Nanobody design against the GlcT PRD domain

The target was the PRD domain of protein GlcT from Staphylococcus epidermidis: LGEDHVVQAVIESVNIINESGLITDDKNLVVALTDHIIYAYKRLKQHQMITNPFVIETKHLYSNAYNVARKVIDKLNKTLDVHFPEDEIGFIALHIASNSEKLSIH

The starting nanobody, numbered sequentially along its chain, was: EVQLLESGGGEVQPGGSLRLSCAASGFTLSGSFMSWYRQAPGKQREWVSTIHLLGLTKYAESVKGRFTISRDNAKNTLYLQMSSLRAEDTAVYYCAKSRGGGVGIGDPDNAYWGQGTLVTVKP

This is the structural model for those sequences.
């Protein structure tokens, strides 16, 4: 698997998130997702476990972002031919929620 | 360049309090998952607390109710307020920024770390 697959995965992830309507400006999101996907892929290939202590709260507090993050992870799994654990869905959801005007505190 | 500089460690009596600070540069602290870890002599580095992008906090069970993680976005500084300190809290405390937006017990190579600050709770 080459670096081109990671770039494709980021583009597809941003497209899924933009189609959700939760984000109006994806500049900060693109940067955060690129960094996250690169290191999440590295962790998975090195068989490193990661724990997301916010999964339960994220599902309840940010359910729309969580559902979009699940779609993102499903696409990442296909594009990168891997199986990311549920903890990664939680991290993606937090990135979406933190960049959403609908979910942000003004 | 990402840099993290911890301060505020020292000696304290049992039951005492300390506030640790972590000055961050090279990135915006509020856009990152920020954590405190600690390492007692002869032990593995253990997670203490995390504050996520939206301000939700989580704590290890051993410190819950005694420690408070917080941040000051204007100063780009992370804090750990420690109260009711016990001898088993003696450790070097590290501030950490996650690479890739994650916090993981098994992800020390993917985080940026500070140099650490020593907290000693007298017997």
């Amino acid at each position: 698997l080459g670096e081109d697959h990671v770039v494709q995965a980021v583009i597809e992830s941003v497209n899924i998130i933009n189609e959700s309507g939760l984000i109006t400006d994806d500049k900060n999101l693109v940067v955060a997702l690129t960094d996250h996907i690169i290191y999440a892929y590295k962790r998975l290939k090195q068989h490193q476990m990661i724990t997301n202590p916010f999964v339960i709260e994220t599902k309840h507090l940010y359910s729309n972002a969580y559902n979009v993050a699940r779609k993102v992870i499903d696409k990442l799994n296909k594009t990168l031919d891997v199986h990311f654990p549920e903890d990664e869905i939680g991290f993606i959801a937090l990135h979406i929620a933190s960049n959403s005007e609908k979910l942000s505190i003004h | 360049e990402v840099q993290l500089l911890e301060s505020g460690g020292g000696e304290v009596q049992p039951g005492g309090s300390l506030r640790l600070s972590c000055a961050a540069s090279g990135f915006t602290l509020s856009g990152s998952f920020m954590s405190w870890y600690r390492q007692a002599p002869g032990k593995q580095r253990e997670w203490v607390s995390t504050i996520h992008l939206l301000g939700l906090t989580k704590y290890a069970e051993s410190v819950k109710g005694r420690f408070t993680i917080s941040r000051d976005n204007a100063k780009n500084t992370l804090y750990l307020q420690m109260s009711s300190l016990r001898a088993e809290d003696t450790a070097v405390y590290y501030c950490a920024k996650s690479r890739g937006g994650g916090v993981g017990i098994g992800d020390p190579d993917n985080a940026y770390w500070g140099q650490g600050t020593l907290v000693t709770v007298k017997p």

All structures and binding outcomes described here were computed, not measured.

The first trial made the mutation G101S in the nanobody's CDR3, and predicted binding was weaker. Neither version could be placed reliably on the target, so no contacts explained the difference. The starting design remained the template, meaning the best design so far and the basis for the next trial.

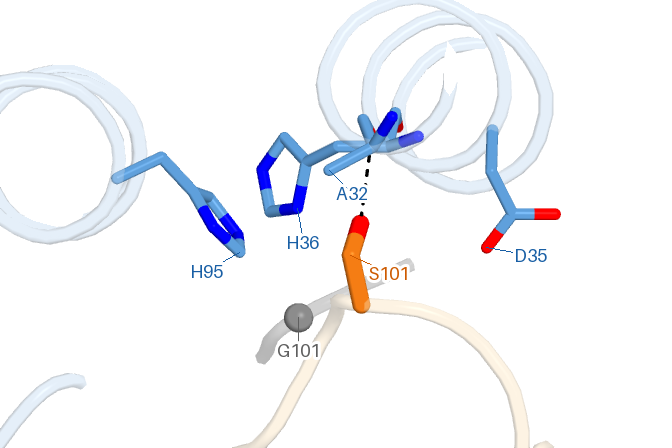
G101S near target A32, D35, H36 and H95, with the old side chain in gray, the new one in orange and target residues in blue. Throughout, dashed lines are the polar contacts of just the one model drawn; the text counts only contacts that most of the models share.

V103I, also in CDR3, left the prediction about the same. Lengthening this branched hydrophobic side chain by one carbon still gave no dependable binding geometry, and the mutation was not kept.

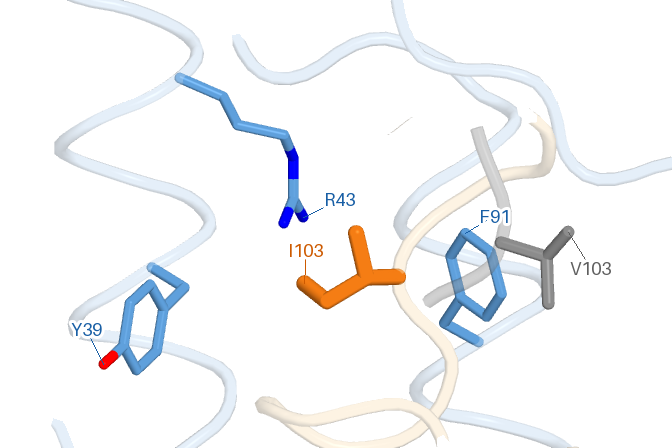
V103I with target Y39, R43 and F91.

In CDR2, L56W came out behind the template in the prediction. Tryptophan is much bulkier than leucine, but with both complexes uncertain, the loss could not be traced to a particular clash.

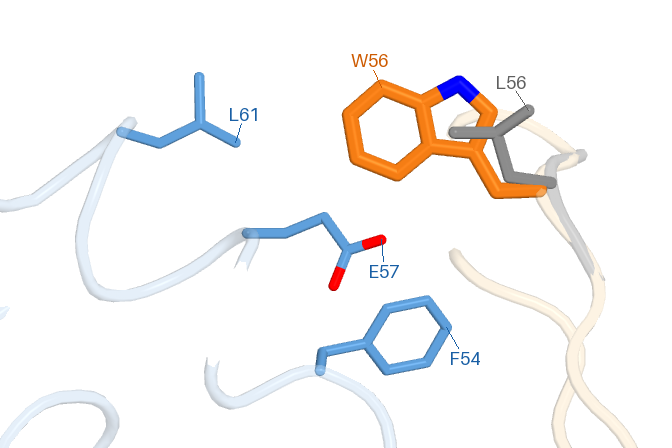
L56W with target F54, E57 and L61, the old binder overlaid on the new pose.

L56F, at the same position, gave weaker predicted binding too, and the placement stayed unresolved. The two results suggested that this site preferred leucine's flexible aliphatic side chain to an aromatic ring, and L56 stayed.

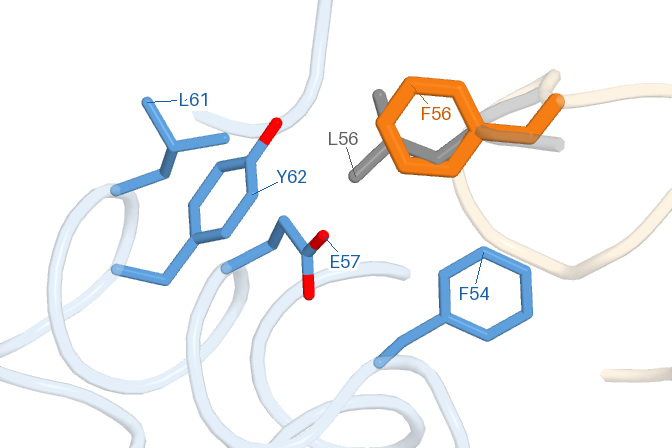
L56F with target F54, E57, L61 and Y62.

With H52N in CDR2, predicted binding was stronger. The nanobody now took up a well-defined position, with N52 resting against target F54 and L94. The compact amide may have fitted beside these hydrophobic residues more easily than the histidine ring. This design became the template.

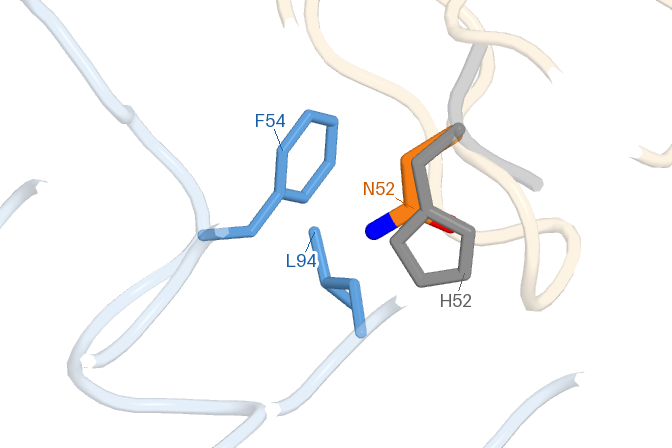
H52N with target F54 and L94.

The next trial combined G31L in CDR1 with R99P and A111D in CDR3, and it came out behind in the prediction. In the template, G31 had grazed target H95, R99 had lain against target Y39, and A111 had made no consistent contact. The variant lost its defined placement and was dropped. Proline may have distorted CDR3, but the three effects could not be separated.

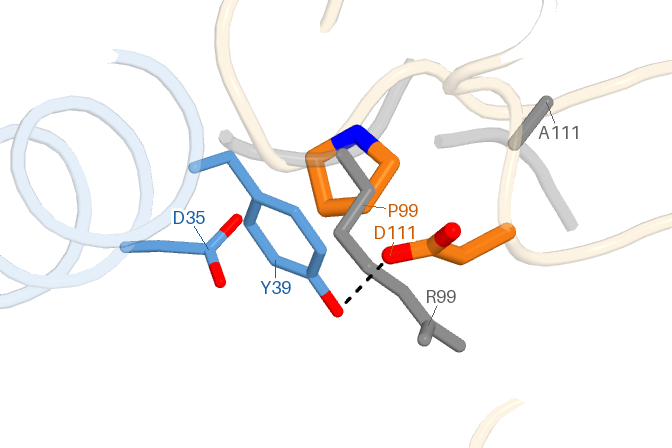
R99P and A111D with target D35 and Y39.

K58R in CDR2 made no appreciable difference to predicted binding. Like lysine, arginine lay against target P53 and F54 and formed a salt bridge with target E57. New hydrogen bonds, from R58 to the target P53 backbone and from the binder G102 backbone to target H36, brought no evident benefit. Either long, positive side chain seemed to serve, and the template kept K58.

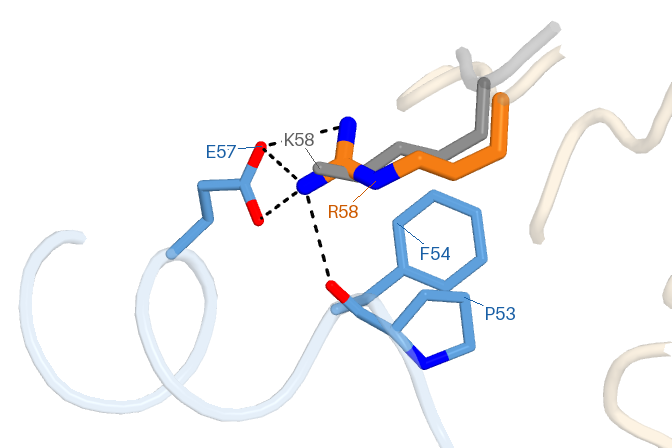
K58R with target P53, F54 and E57.

Predicted binding was weaker when the CDR2 reversion N52H was combined with R99A and A111P in CDR3. The template had set N52 against target F54 and L94, and R99 against target Y39, whereas the variant had no reliable placement and was discarded. This agreed with the earlier preference for asparagine, though the CDR3 mutations may have contributed.

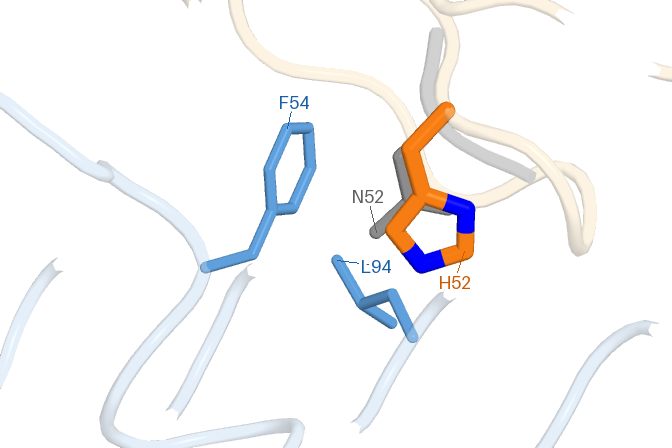
N52H with target F54 and L94.

Three CDR3 mutations, G100H, G102Y and V103I, together came out slightly ahead in the prediction. G100 had made backbone hydrogen bonds to target D35 and H36, while H100 leaned on target Y39 instead. G102 had only brushed target H36, R43 and F91, but Y102 lay against target I50, T51, P53 and F91. Position 103 lost its faint contact with target F91, and binder L53 left target H95. The added ring packing may have just outweighed these losses, although no single mutation could be credited. All three entered the template.

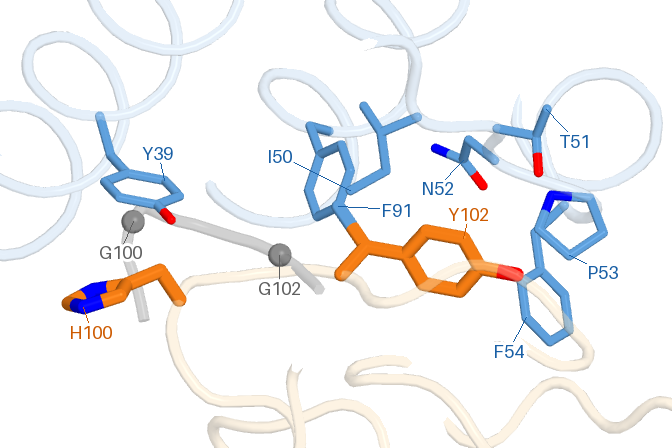
G102Y and G100H with target residues including Y39, I50, T51, P53 and F91.

L29V in CDR1 finished about level with the template in the prediction and was not kept. Neither residue made a lasting contact with the target. Elsewhere, binder L54 gained packing against target L103 and the H100 backbone bonded to target R43, while Y102 lost target I50 and F91. These indirect changes may have offset one another.

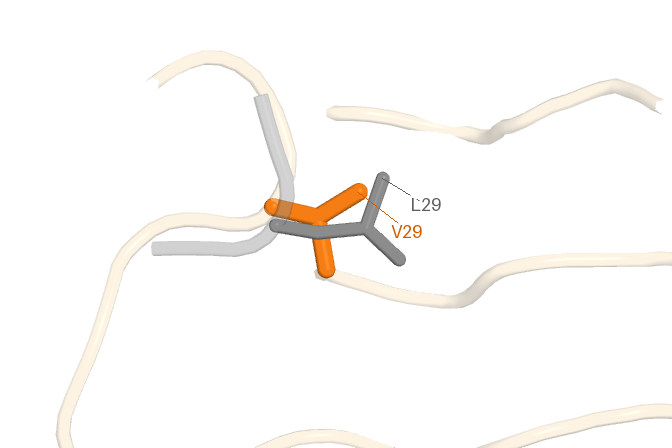
L29V, with no target residue close enough to draw.

G104D in CDR3 made predicted binding far stronger, and this design became the template. Glycine had made no consistent contact, whereas aspartate rested against target I50. That alone hardly explained so large a gain, since isoleucine offers a carboxylate no charged partner. Replacing a flexible glycine may instead have steadied the loop in a shape that suited the target.

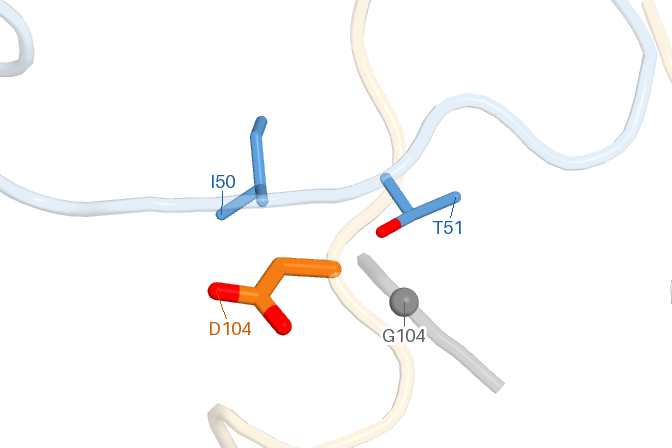
G104D with target I50 and T51.

Y102Q in CDR3 fell behind in the prediction. In the current template, Y102 packed against target R43, I50 and F91. Glutamine kept I50 and F91, reached target Y39 and hydrogen bonded to R43, but its neighbors let go: I103 lost target P53 and F91, and D104 lost target I50. The aromatic ring probably supported the packing of this whole stretch, and it was retained.

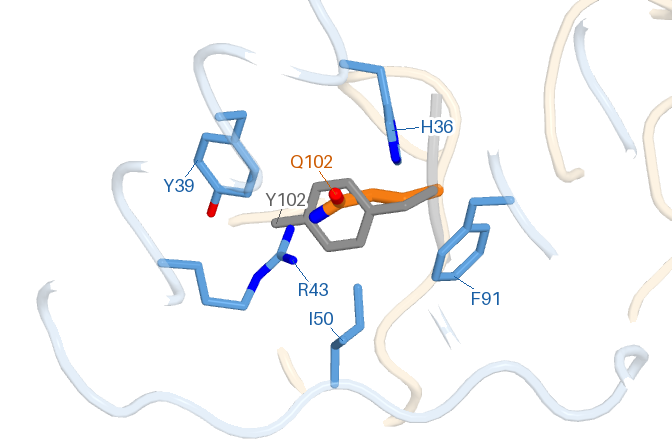
Y102Q with target H36, Y39, R43, I50 and F91.

Changing CDR2 with N52V, L53E and L54D gave far weaker predicted binding. N52 had contacted target F54, L53 had met target S98, and L54 had nestled among target Y62, L94, A97 and S98. The variant could not be placed reliably and was dropped. Burying a charge in the largely nonpolar site around L54 would be expected to cost a good deal, though this trial did not isolate that mutation.

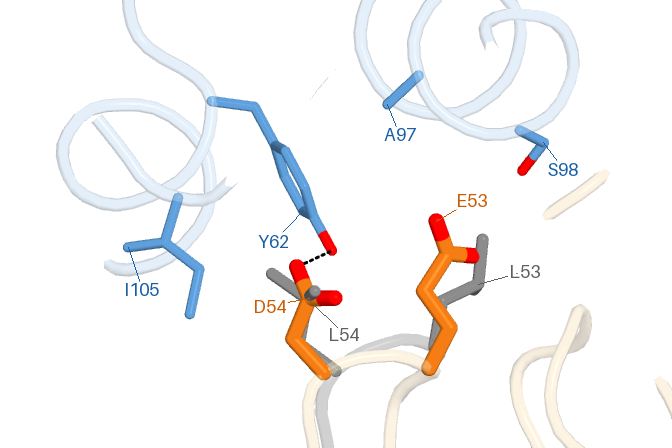
L54D and L53E with target Y62, A97, S98 and I105, the old binder overlaid on the new pose.

The CDR3 combination H100G, G101S and Y102G came out far behind in the prediction. In the template, H100 packed against target D35 and Y39, hydrogen bonded to D35, and bonded through its backbone to target H36. The G101 backbone bonded to target H36 and H95, and Y102 covered target R43, I50 and F91. The variant had no dependable placement. Removing two rings probably cost both packing and rigidity, and serine may have crowded the backbone's close approach. The template stood.

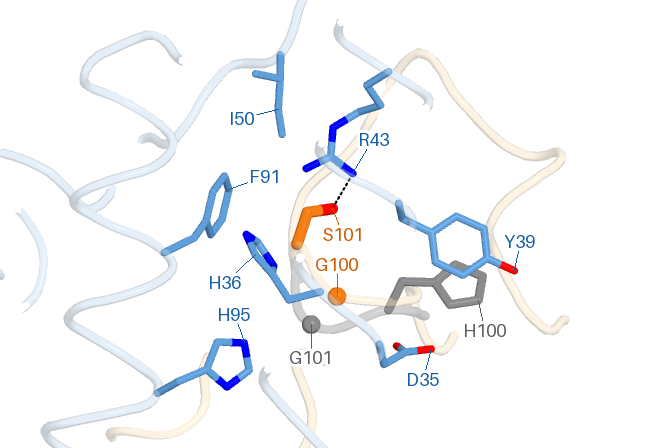
H100G and G101S with target residues including D35, H36, Y39 and H95.

H100G was then tried with I103V and A111D, all in CDR3, and predicted binding was again far weaker. G100 kept only the backbone bond to target H36. V103 exchanged packing against target P53 and F91 for a backbone bond to target T51, and position 111 still had no consistent contact. G101 lost both its hydrogen bonds, and D104 left target I50. Binder R99 gained a salt bridge to target D35, plus packing and a hydrogen bond with target Y39, but these evidently did not compensate. None of the mutations was kept.

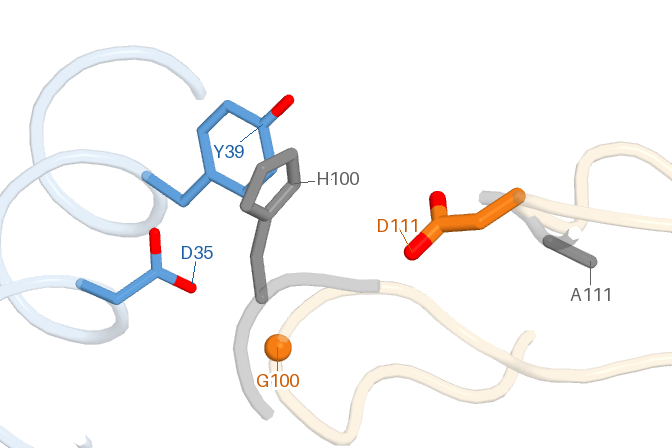
H100G and A111D with target D35 and Y39.

With L54V in CDR2, predicted binding was essentially unchanged. Valine met the same target residues as leucine, Y62, L94, A97 and S98, suggesting that a somewhat smaller aliphatic side chain was enough for this site. L54 stayed in the template.

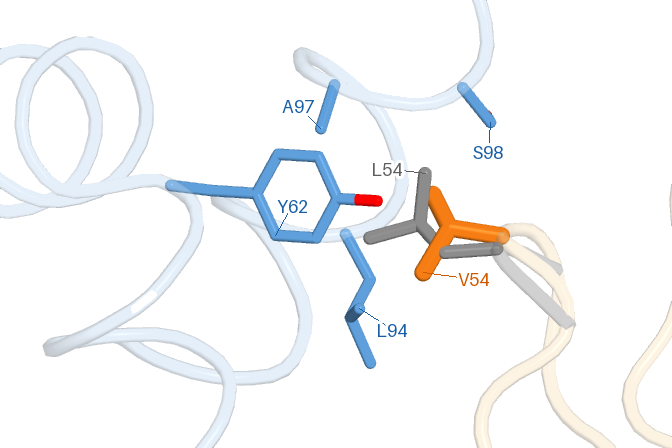
L54V with target Y62, L94, A97 and S98.

H100T, on its own in CDR3, put the design far behind in the prediction and was not adopted. The nanobody shifted, and threonine lay against target I50 and F91 in place of histidine's partners D35, H36 and Y39. G101 lost its bonds to target H36 and H95, and K58 traded packing against target P53 for a bond to its backbone. New L54 packing against target E101 and an R99 salt bridge to D35 did not make up the loss. Histidine thus appeared to anchor the loop in a way the shorter threonine could not.

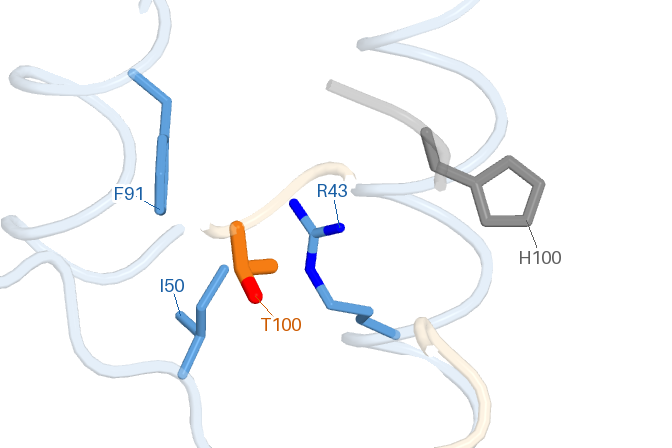
H100T with target R43, I50 and F91, the old binder overlaid on the new pose.

The best design carried H52N, G100H, G102Y, V103I and G104D. It had a confidently modelled interface and far stronger predicted binding than the starting nanobody. Its sequence was: EVQLLESGGGEVQPGGSLRLSCAASGFTLSGSFMSWYRQAPGKQREWVSTINLLGLTKYAESVKGRFTISRDNAKNTLYLQMSSLRAEDTAVYYCAKSRHGYIDIGDPDNAYWGQGTLVTVKP

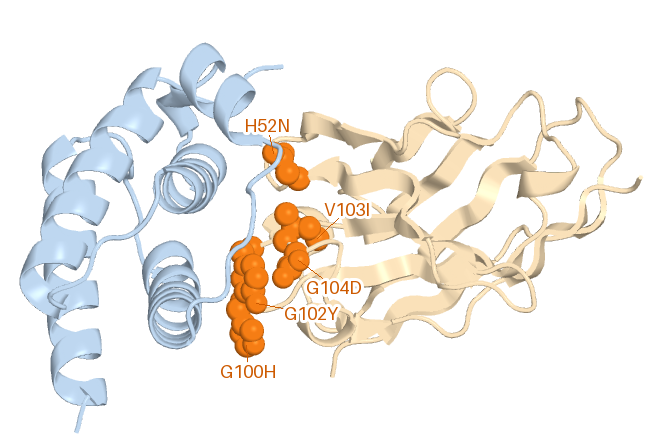
The final complex, with the target in pale blue, the binder in pale orange and side chains that differ from the start as orange spheres.

Overall, the predictions favored a binder that covered the target's hydrophobic surface with CDR2, helped by F33 of CDR1 against target F54, F91 and L94. Binder T50, N52, L56 and K58 gathered around target F54, and L53 met target S98. The preferred side chains were a compact asparagine at 52, leucine or valine at 54 for the site between target Y62 and L94, and lysine or arginine at 58 to pair with target E57. Leucine outperformed aromatic rings at 56, though this was tested only before the placement was defined.

In CDR3, the predictions favored histidine at 100 against target D35 and Y39, glycine at 101 with its backbone bonded to target H36 and H95, and tyrosine at 102 against target R43, I50 and F91. Aspartate was much preferred to glycine at 104. I103 added hydrophobic contact with target P53 and F91, although its separate benefit was not shown. The changes to avoid were trading the rings at 100 and 102 for smaller polar side chains and, on the less direct evidence of combined mutations, putting acidic residues at 53 and 54. Extra hydrogen bonds or salt bridges did not rescue predicted binding when the existing CDR3 contacts were lost.